# Fitting a nanobody to a mixed surface on triosephosphate isomerase

A protein surface that mixes charged side chains, nonpolar groups and exposed backbone asks several things of a binder at once. Covering the nonpolar parts is usually favorable, but each polar group that loses its water needs a new partner at the right distance and angle. That is the problem posed by this site on triosephosphate isomerase from a Micrarchaeota archaeon.

Target sequence: MIVLNLKNYEETYRRIDLLVDSAREAMQTTGVRVVVVPPCTHLSRARYANKEVFAQHVSPVEPGSHTGEVLPEAVKDLRIKGSMINHSEKRCPELVKDAVKRLKKLNLESLVCAESPEECKKFARYRPSFIAIEPPELIGSGKSISSKKPKVISESLDAVHSVSTEIPLLVGAGVSTPKDVEKGLALGASGVLLASAFVKANEPLKFLQKLAKPFEKFM

Starting nanobody: QVQLQESGGGLVQPGGSLRLSCAASGRTLSLNSMGWFRQAPGKGREFVASINWTGSITDYTDSVKGRFTISRDNAKNTMYLQMNNLKPEDTATYYCARTVLSDPDINEGDYNHWGQGTQVTVSS

Computed backbone of the complex, before any changes:
Amino acid sequence: MIVLNLKNYEETYRRIDLLVDSAREAMQTTGVRVVVVPPCTHLSRARYANKEVFAQHVSPVEPGSHTGEVLPEAVKDLRIKGSMINHSEKRCPELVKDAVKRLKKLNLESLVCAESPEECKKFARYRPSFIAIEPPELIGSGKSISSKKPKVISESLDAVHSVSTEIPLLVGAGVSTPKDVEKGLALGASGVLLASAFVKANEPLKFLQKLAKPFEKFM
Amino acid sequence: QVQLQESGGGLVQPGGSLRLSCAASGRTLSLNSMGWFRQAPGKGREFVASINWTGSITDYTDSVKGRFTISRDNAKNTMYLQMNNLKPEDTATYYCARTVLSDPDINEGDYNHWGQGTQVTVSS
Repeated sequence: MIVLNLKNYEETYRRIDLLVDSAREAMQTTGVRVVVVPPCTHLSRARYANKEVFAQHVSPVEPGSHTGEVLPEAVKDLRIKGSMINHSEKRCPELVKDAVKRLKKLNLESLVCAESPEECKKFARYRPSFIAIEPPELIGSGKSISSKKPKVISESLDAVHSVSTEIPLLVGAGVSTPKDVEKGLALGASGVLLASAFVKANEPLKFLQKLAKPFEKFM
Repeated sequence: QVQLQESGGGLVQPGGSLRLSCAASGRTLSLNSMGWFRQAPGKGREFVASINWTGSITDYTDSVKGRFTISRDNAKNTMYLQMNNLKPEDTATYYCARTVLSDPDINEGDYNHWGQGTQVTVSS
């Protein structure tokens, strides 16, 4: 599985159609599940062109007087497949349990971001659909967790599997090359979470097709 | 490439049961949704049942509801179709299929990998 956090780069909104179409085509040509995670302003646009879209965040609030919040029911109404929760740029560890519960009740998937093996274990108890391990010191560094902290991947996987063997672990932080993906998969990860390497790629489709190649070996 | 192999087909009397299996070999990860389709001689391929990658969401064509049960064992990379109270009109070649999409669909065009099929014959 490849998860593409589009964040809020200038290229994100300037290139949105290219990015979303590239993700759809890469999924079709490679057979690897590719999920696009656009900003809330582009959820409807992205969903029109691609069936595999997550929100960047949801607020576990009920429908009502919640100006500025992202409502899980509204995400479902757009036919969005799930959401990321607790990304390092929008940490909400106190809300993770309730957000996962709300998404599950709505038959939506949850991707919970964790900063350490200890957080992976804590969040695994909430039974999210996925957990992503992203050490904060590597986020945006261009240095892959697979190369720089492979022990964190194995410890995070052990931590999650101590609670449930059915929760896939994704690896993030500095993933940019097919080699980064290959190393993560060899350590037992089920996929990757990346951002700027895709969003800023000259040829996003070719970038994804290359990034997907290691999945043939481990899958 | 992923290969899907159906098994468990055969000849059965009306009212009987069969359990079909679909095993993946050379596999991709079990994060994919799967389905069963069937094709009777001289007819188009029709949707039978589908299951998402966790097994939490299932769907069935109306003619098999309450008689057929789809399930999966991700540890064995295998999907199953339990077929109870079989009828002559259930006679077909049964295909397993896999989609990269998170939600299983009745549209065969959304499935990107297919097995070779297993024959089910319901005859007295």

All the structures and binding outcomes here come from computation, and none has been measured. The starting nanobody meets the target with its three binding loops, CDR1, CDR2 and CDR3, and residues are numbered sequentially along each chain. Each trial alters the best design so far, called the incumbent, and is judged against it.

## Trial 1: I57A and S102Y

Together, I57A in CDR2 and S102Y in CDR3 are predicted to weaken binding greatly. In the starting design, I57 rests against target N107, while S102 hydrogen-bonds to target E52 through both its backbone and its side chain.

The variant cannot be placed reliably on the target, so its contacts are unknown. Alanine removes nonpolar surface and tyrosine needs much more room than serine, so either could be responsible. The starting design remains the incumbent.

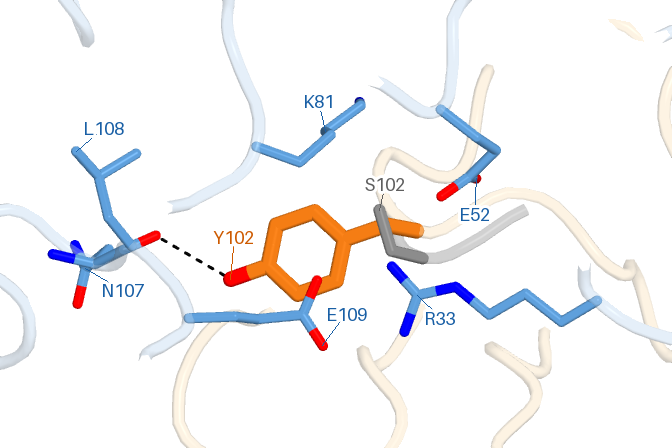
S102Y, with the old side chain in gray, the new one in orange, and target R33, E52, K81, N107, L108 and E109 in blue. Dashes in these pictures mark polar contacts in a single prediction; only those that persist from model to model count as bonds in the text.

## Trial 2: V100P

With V100P in CDR3, predicted affinity is higher. Valine lies against target M27 and G31, and proline keeps those contacts while reaching target R33. Elsewhere, binder T28 gains a hydrogen bond to the backbone of target M219 and binder L31 meets target S190, although binder W53 loses its packing against target E109.

Proline's ring restricts the backbone, so it may hold the loop in a shape that suits this surface. V100P is carried forward.

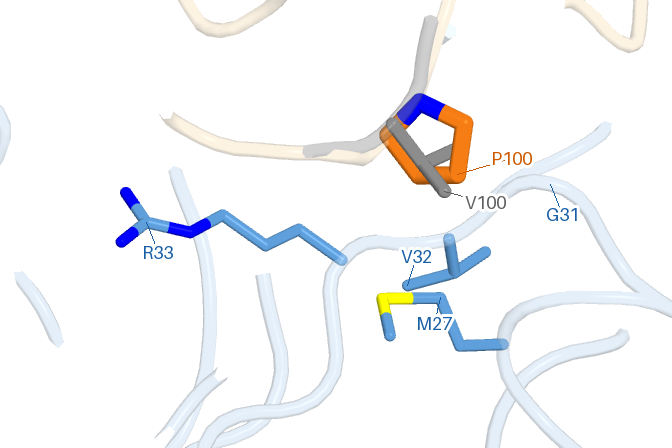
V100P beside target M27, G31, V32 and R33.

## Trial 3: T28D and S102N

Combining T28D in CDR1 with S102N has a strongly negative predicted effect. D28 trades threonine's hydrogen bond to target M219 for a backbone-to-backbone bond with target F218. N102 keeps the backbone bond to target E52 but loses the side-chain one, instead bonding to target E109 and touching target R33.

Packing is also lost between binder L31, W53 and D103 and their respective target partners S190, S129 and K81. The new hydrogen bonds apparently fail to offset a looser fit, though the cost cannot be assigned to either change. Both are dropped.

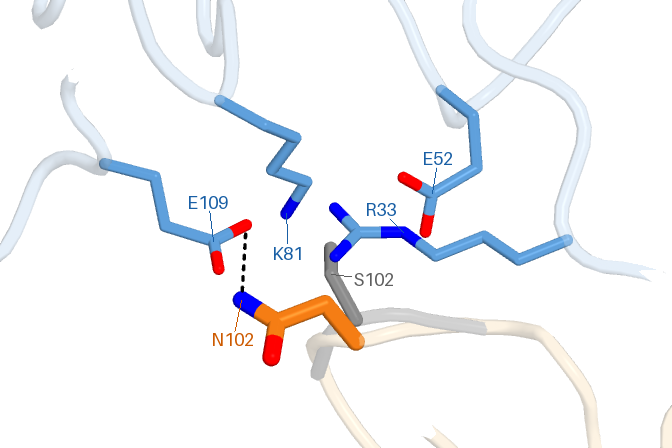
S102N among target R33, E52, K81 and E109.

## Trial 4: T28L and N32F

The CDR1 changes T28L and N32F are expected to enhance affinity substantially. L28 gives up threonine's bond to target M219, settles against target S190, F215 and F218, and forms a backbone-to-backbone bond with that F218. Where N32 only grazes target G31, F32 lies against target M219.

Other binder residues gain contacts too: R27 packs against target G188, W53 regains its packing with target E109, and R98 bonds to the backbone of target M219. Burying the nonpolar side chains near the target's C terminus is a plausible source of the gain. The pair enters the incumbent together.

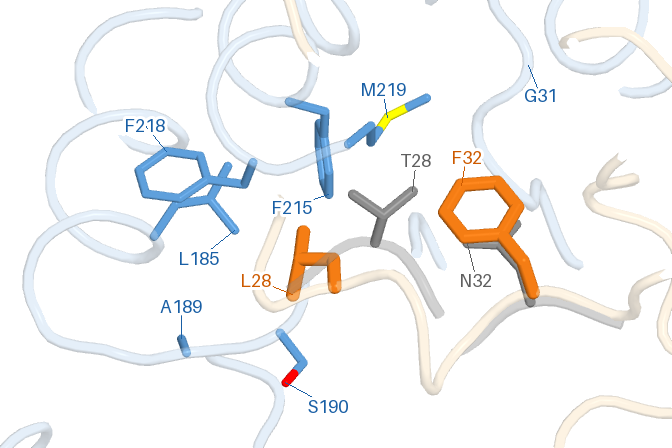
T28L and N32F with nearby target residues, including G31, S190, F215, F218 and M219.

## Trial 5: R27V and W53I

With R27V in CDR1 and W53I in CDR2, predicted affinity is about the same. R27 hydrogen-bonds to the backbone of target L185, G188, A189 and F218, whereas V27 has no lasting contact. W53 bonds to target E109 and covers it along with target S129, F130 and P168, whereas I53 only packs against E109.

The nanobody also shifts. Its L28 leaves target S190 and F215 for P168 and loses its backbone bond with target F218, its S30 bonds to the backbone of target E166, and its L31 meets target F130. This alternative fit may compensate for the losses, so the tie does not show that the replaced residues are idle. The incumbent stays.

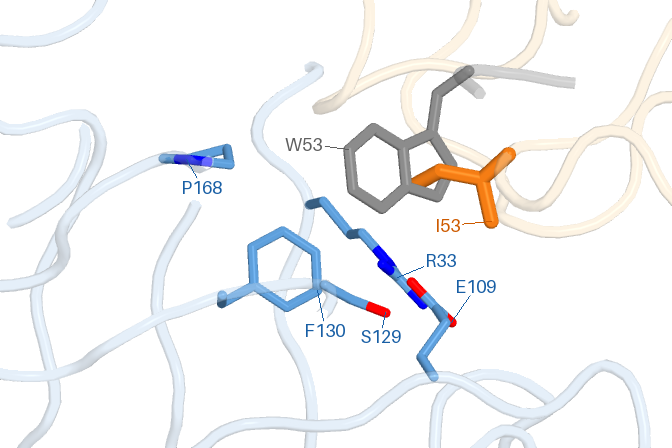
W53I with target R33, E109, S129, F130 and P168.

## Trial 6: D105E and I106T

The predicted effect of D105E and I106T, both in CDR3, is positive. Aspartate and glutamate at binder position 105 each form a salt bridge with target K51, and neither residue at 106 makes steady contact.

The contacts therefore do not explain the gain. Glutamate's extra reach might ease the salt bridge, or threonine might suit a water-facing position, but these are guesses. Both changes are kept.

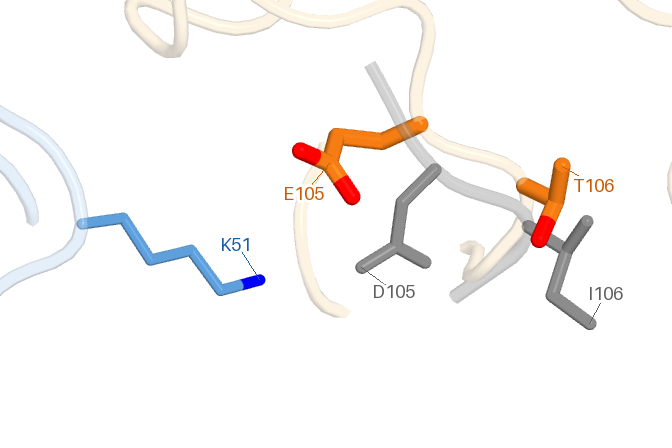
D105E and I106T near target K51.

## Trial 7: T54N

T54N in CDR2 leaves predicted binding essentially unchanged. Although this position adjoins binder W53, neither threonine nor asparagine consistently touches the target. Exchanging small polar residues here seems to matter little, and the incumbent keeps T54.

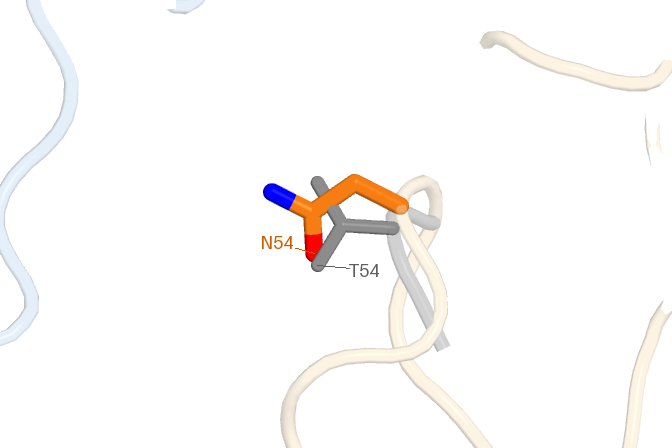
T54N, with no target residue close enough to be drawn.

## Trial 8: P100N and D110W

With the CDR3 changes P100N and D110W, predicted affinity is much lower. Like proline, N100 contacts target M27, G31, V32 and R33, and it adds hydrogen bonds to the backbone of M27, G31 and V32. W110 packs against target K51 but loses the salt bridge that aspartate makes with it.

The cost could come from the missing charge pair, a more flexible loop, or both. New hydrogen bonds need not be a net gain, since they often replace bonds to water. Neither change is adopted.

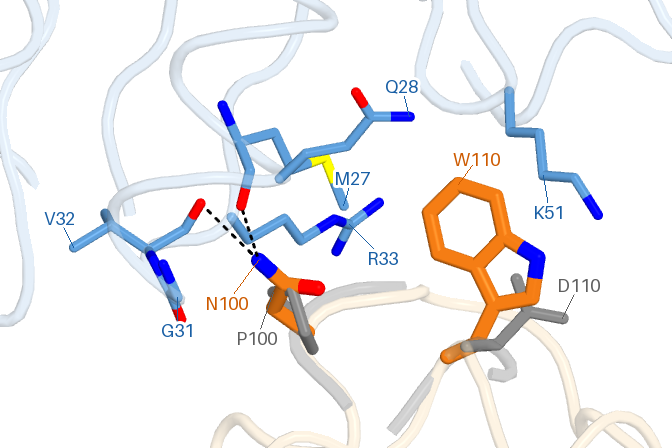
P100N and D110W with target M27, Q28, G31, V32, R33 and K51.

## Trial 9: T54N and G109S

Pairing T54N with G109S in CDR3 has a neutral predicted effect. Neither binder position holds a contact with the target before or after. The loop appears to tolerate serine in place of the more flexible glycine without gaining from it, and the incumbent stands.

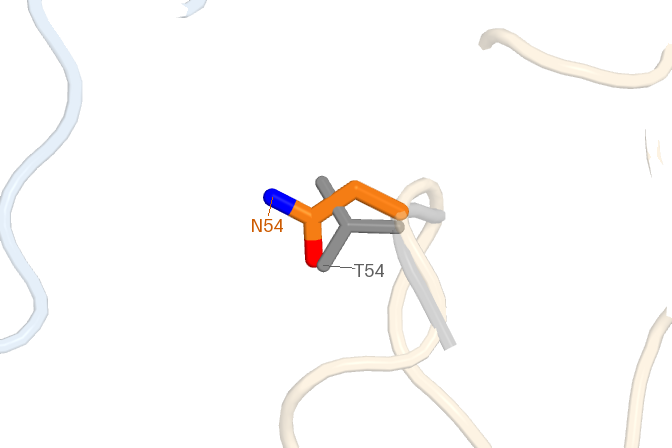
The T54N position, with no target residue within drawing range.

## Trial 10: S102Y

On its own, S102Y is expected to reduce affinity sharply. Serine bonds to target E52 through backbone and side chain, while the tyrosine variant has no dependable bound arrangement.

Both residues carry a hydroxyl, but tyrosine holds it far from the backbone on a bulky ring, which probably cannot reproduce serine's close fit. This change could be enough to account for trial 1, though the effect of I57A remains unknown. S102 stays.

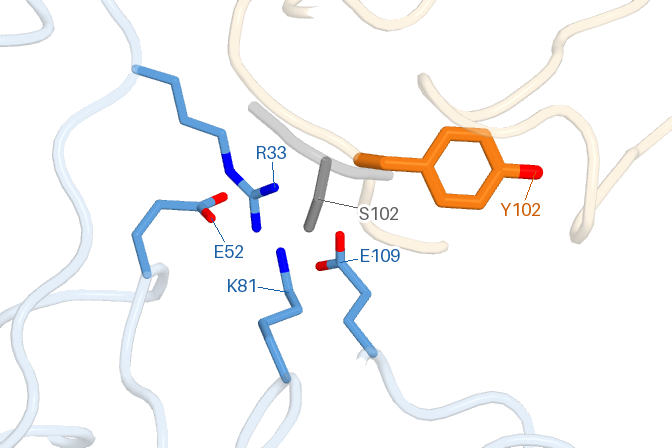
S102Y beside target R33, E52, K81 and E109.

## Trial 11: F32Y and D103Q

F32Y in CDR1 and D103Q in CDR3 are together predicted to weaken binding. Y32 retains the contact with target M219, and it also touches target G31 and bonds to its backbone. Q103 still lies against target K81, but its neutral amide cannot form aspartate's salt bridge.

The lost charge pair may outweigh the added hydrogen bond, or burying the tyrosine hydroxyl may carry its own cost. The incumbent keeps F32 and D103.

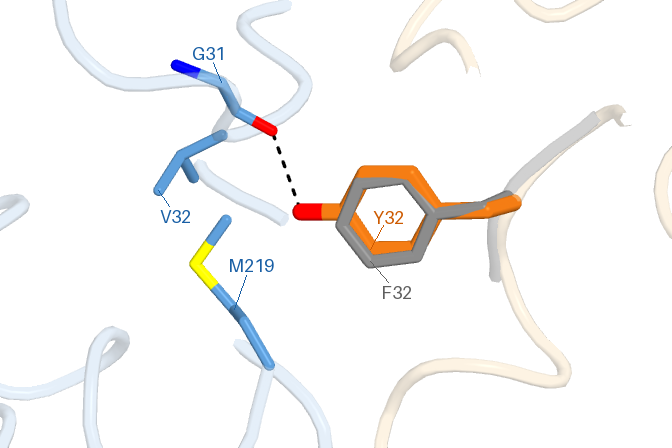
F32Y next to target G31, V32 and M219.

## Trial 12: N107R

With N107R in the binder's CDR3, predicted affinity holds roughly steady. Asparagine has no stable target contact, and arginine brings a positive charge near the likewise positive target K51. Any repulsion seems to cost little, perhaps because water screens these flexible side chains. The change is not kept.

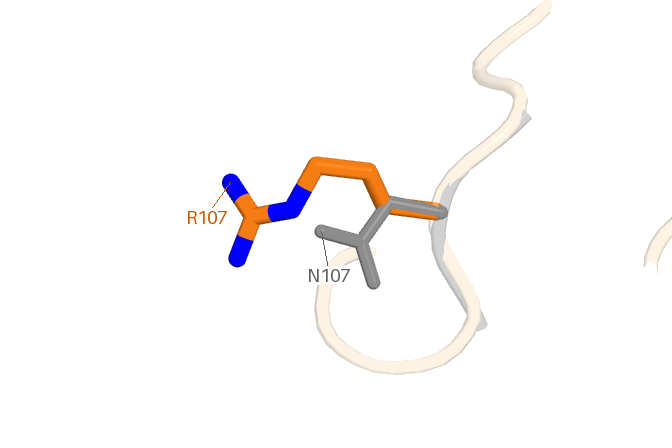
N107R on the binder, with no target residue near enough to appear in this view.

## Trial 13: N107R and G109S

Making N107R and G109S together has no clear effect on predicted binding. R107 again approaches target K51, while S109, like the glycine it replaces, finds no steady partner. This agrees with trials 9 and 12 in suggesting that both positions are peripheral. The incumbent is unchanged.

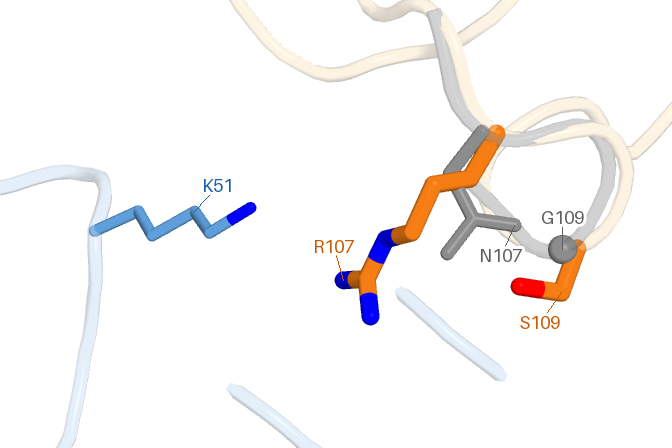
N107R and G109S shown with target K51.

## Trial 14: L28T

Restoring the starting residue with L28T has a negative predicted effect. Leucine fits against target S190, F215 and F218 and shares a backbone bond with F218, whereas threonine merely brushes target F218 and M219. Next door, binder R27 loses its bonds to target L185 and G188 and its packing against G188.

This isolates one half of trial 4. Leucine contributes to predicted affinity when F32 is present, probably both by burying nonpolar surface and by positioning its neighbor. L28 is retained.

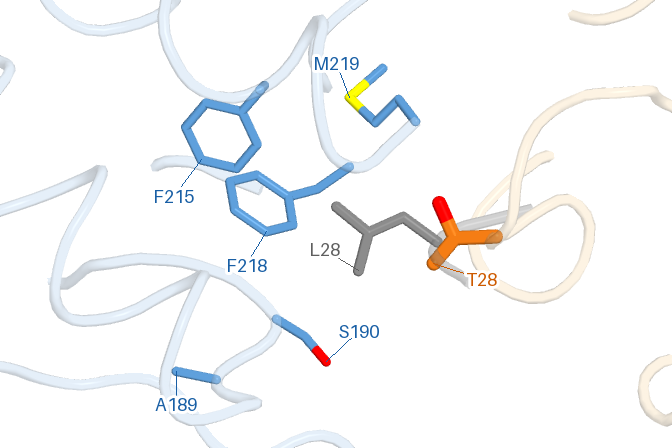
L28T among target A189, S190, F215, F218 and M219.

## Trial 15: R27A and L31I

The CDR1 pair R27A and L31I is predicted to weaken binding severely. Arginine's bonds to the backbone of target L185, G188, A189 and F218 disappear, leaving alanine with a glancing contact at F218. I31 keeps leucine's contact with target P168 but loses target S190.

Arginine is well suited to donating hydrogen bonds to backbone carbonyls, and its removal may hurt here because nothing like the compensating shift of trial 5 appears. Isoleucine's different branching could also contribute. Both changes are discarded.

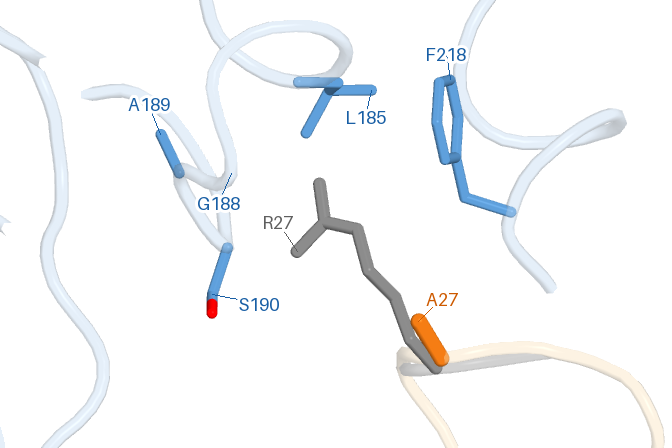
R27A with target L185, G188, A189, S190 and F218.

## Trial 16: R27L and L101F

R27L in CDR1 with L101F in CDR3 gives far lower predicted affinity. In the incumbent, R27 makes its network of bonds to the target backbone, and L101 sits against target M27, K51 and E52.

No trustworthy placement emerges for the variant. Leucine's side chain cannot donate hydrogen bonds, and phenylalanine may crowd the space at 101, but the trial cannot separate these possibilities. The incumbent stays.

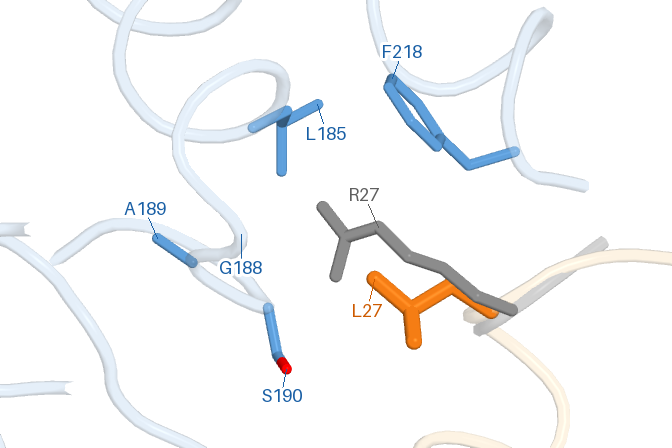
R27L beside target L185, G188, A189, S190 and F218.

## The resulting design

The best design overall carries T28L, N32F, V100P, D105E and I106T. Its predicted affinity is far higher than that of the starting nanobody, and its interface is modelled with confidence.

Final sequence: QVQLQESGGGLVQPGGSLRLSCAASGRLLSLFSMGWFRQAPGKGREFVASINWTGSITDYTDSVKGRFTISRDNAKNTMYLQMNNLKPEDTATYYCARTPLSDPETNEGDYNHWGQGTQVTVSS

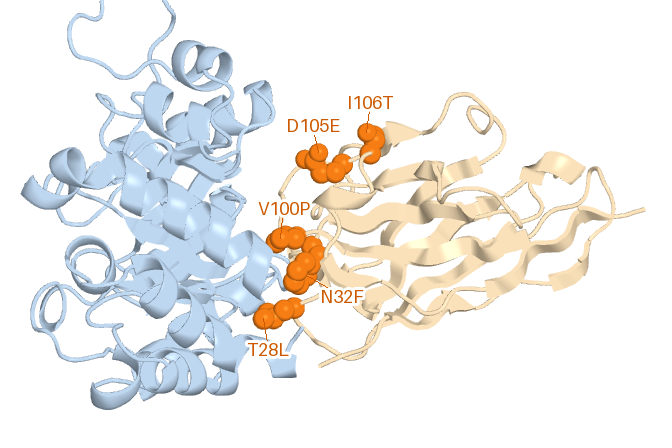
The whole final complex, with the target in pale blue, the binder in pale orange and the side chains that differ from the start as orange spheres.

## What this target wants from a binder

In CDR1, the predictions favor nonpolar side chains facing the target's C-terminal region. Leucine at 28 covers target F215 and F218 and has support from a single change, while phenylalanine at 32 meets target M219 and is supported only as part of a pair. Binder L31 covers target P168 and S190, and binder V2 and R98 also touch target M219.

The final arrangement uses arginine at 27 to bond to the target backbone and tryptophan at 53 to span target E109, S129, F130 and P168. Replacing both with smaller nonpolar residues yields a shifted fit with no predicted gain.

In CDR3, the predictions favor proline at 100 against target M27 and G31 through R33, followed by leucine at 101 and a small serine at 102 that bonds to target E52. The favored designs also keep acidic residues at 103, facing target K81, and at 105 and 110, facing target K51. Glutamate at 105 with threonine at 106 is the preferred combination, while the changes tried at binder positions 54, 107 and 109 make little difference.

The clearest things to avoid are tyrosine at 102 and a return to threonine at 28. Paired changes also counsel against removing the acids at 103 and 110, or giving up R27 without replacement contacts. Extra hydrogen bonds are not favored when they come at the expense of existing packing or salt bridges.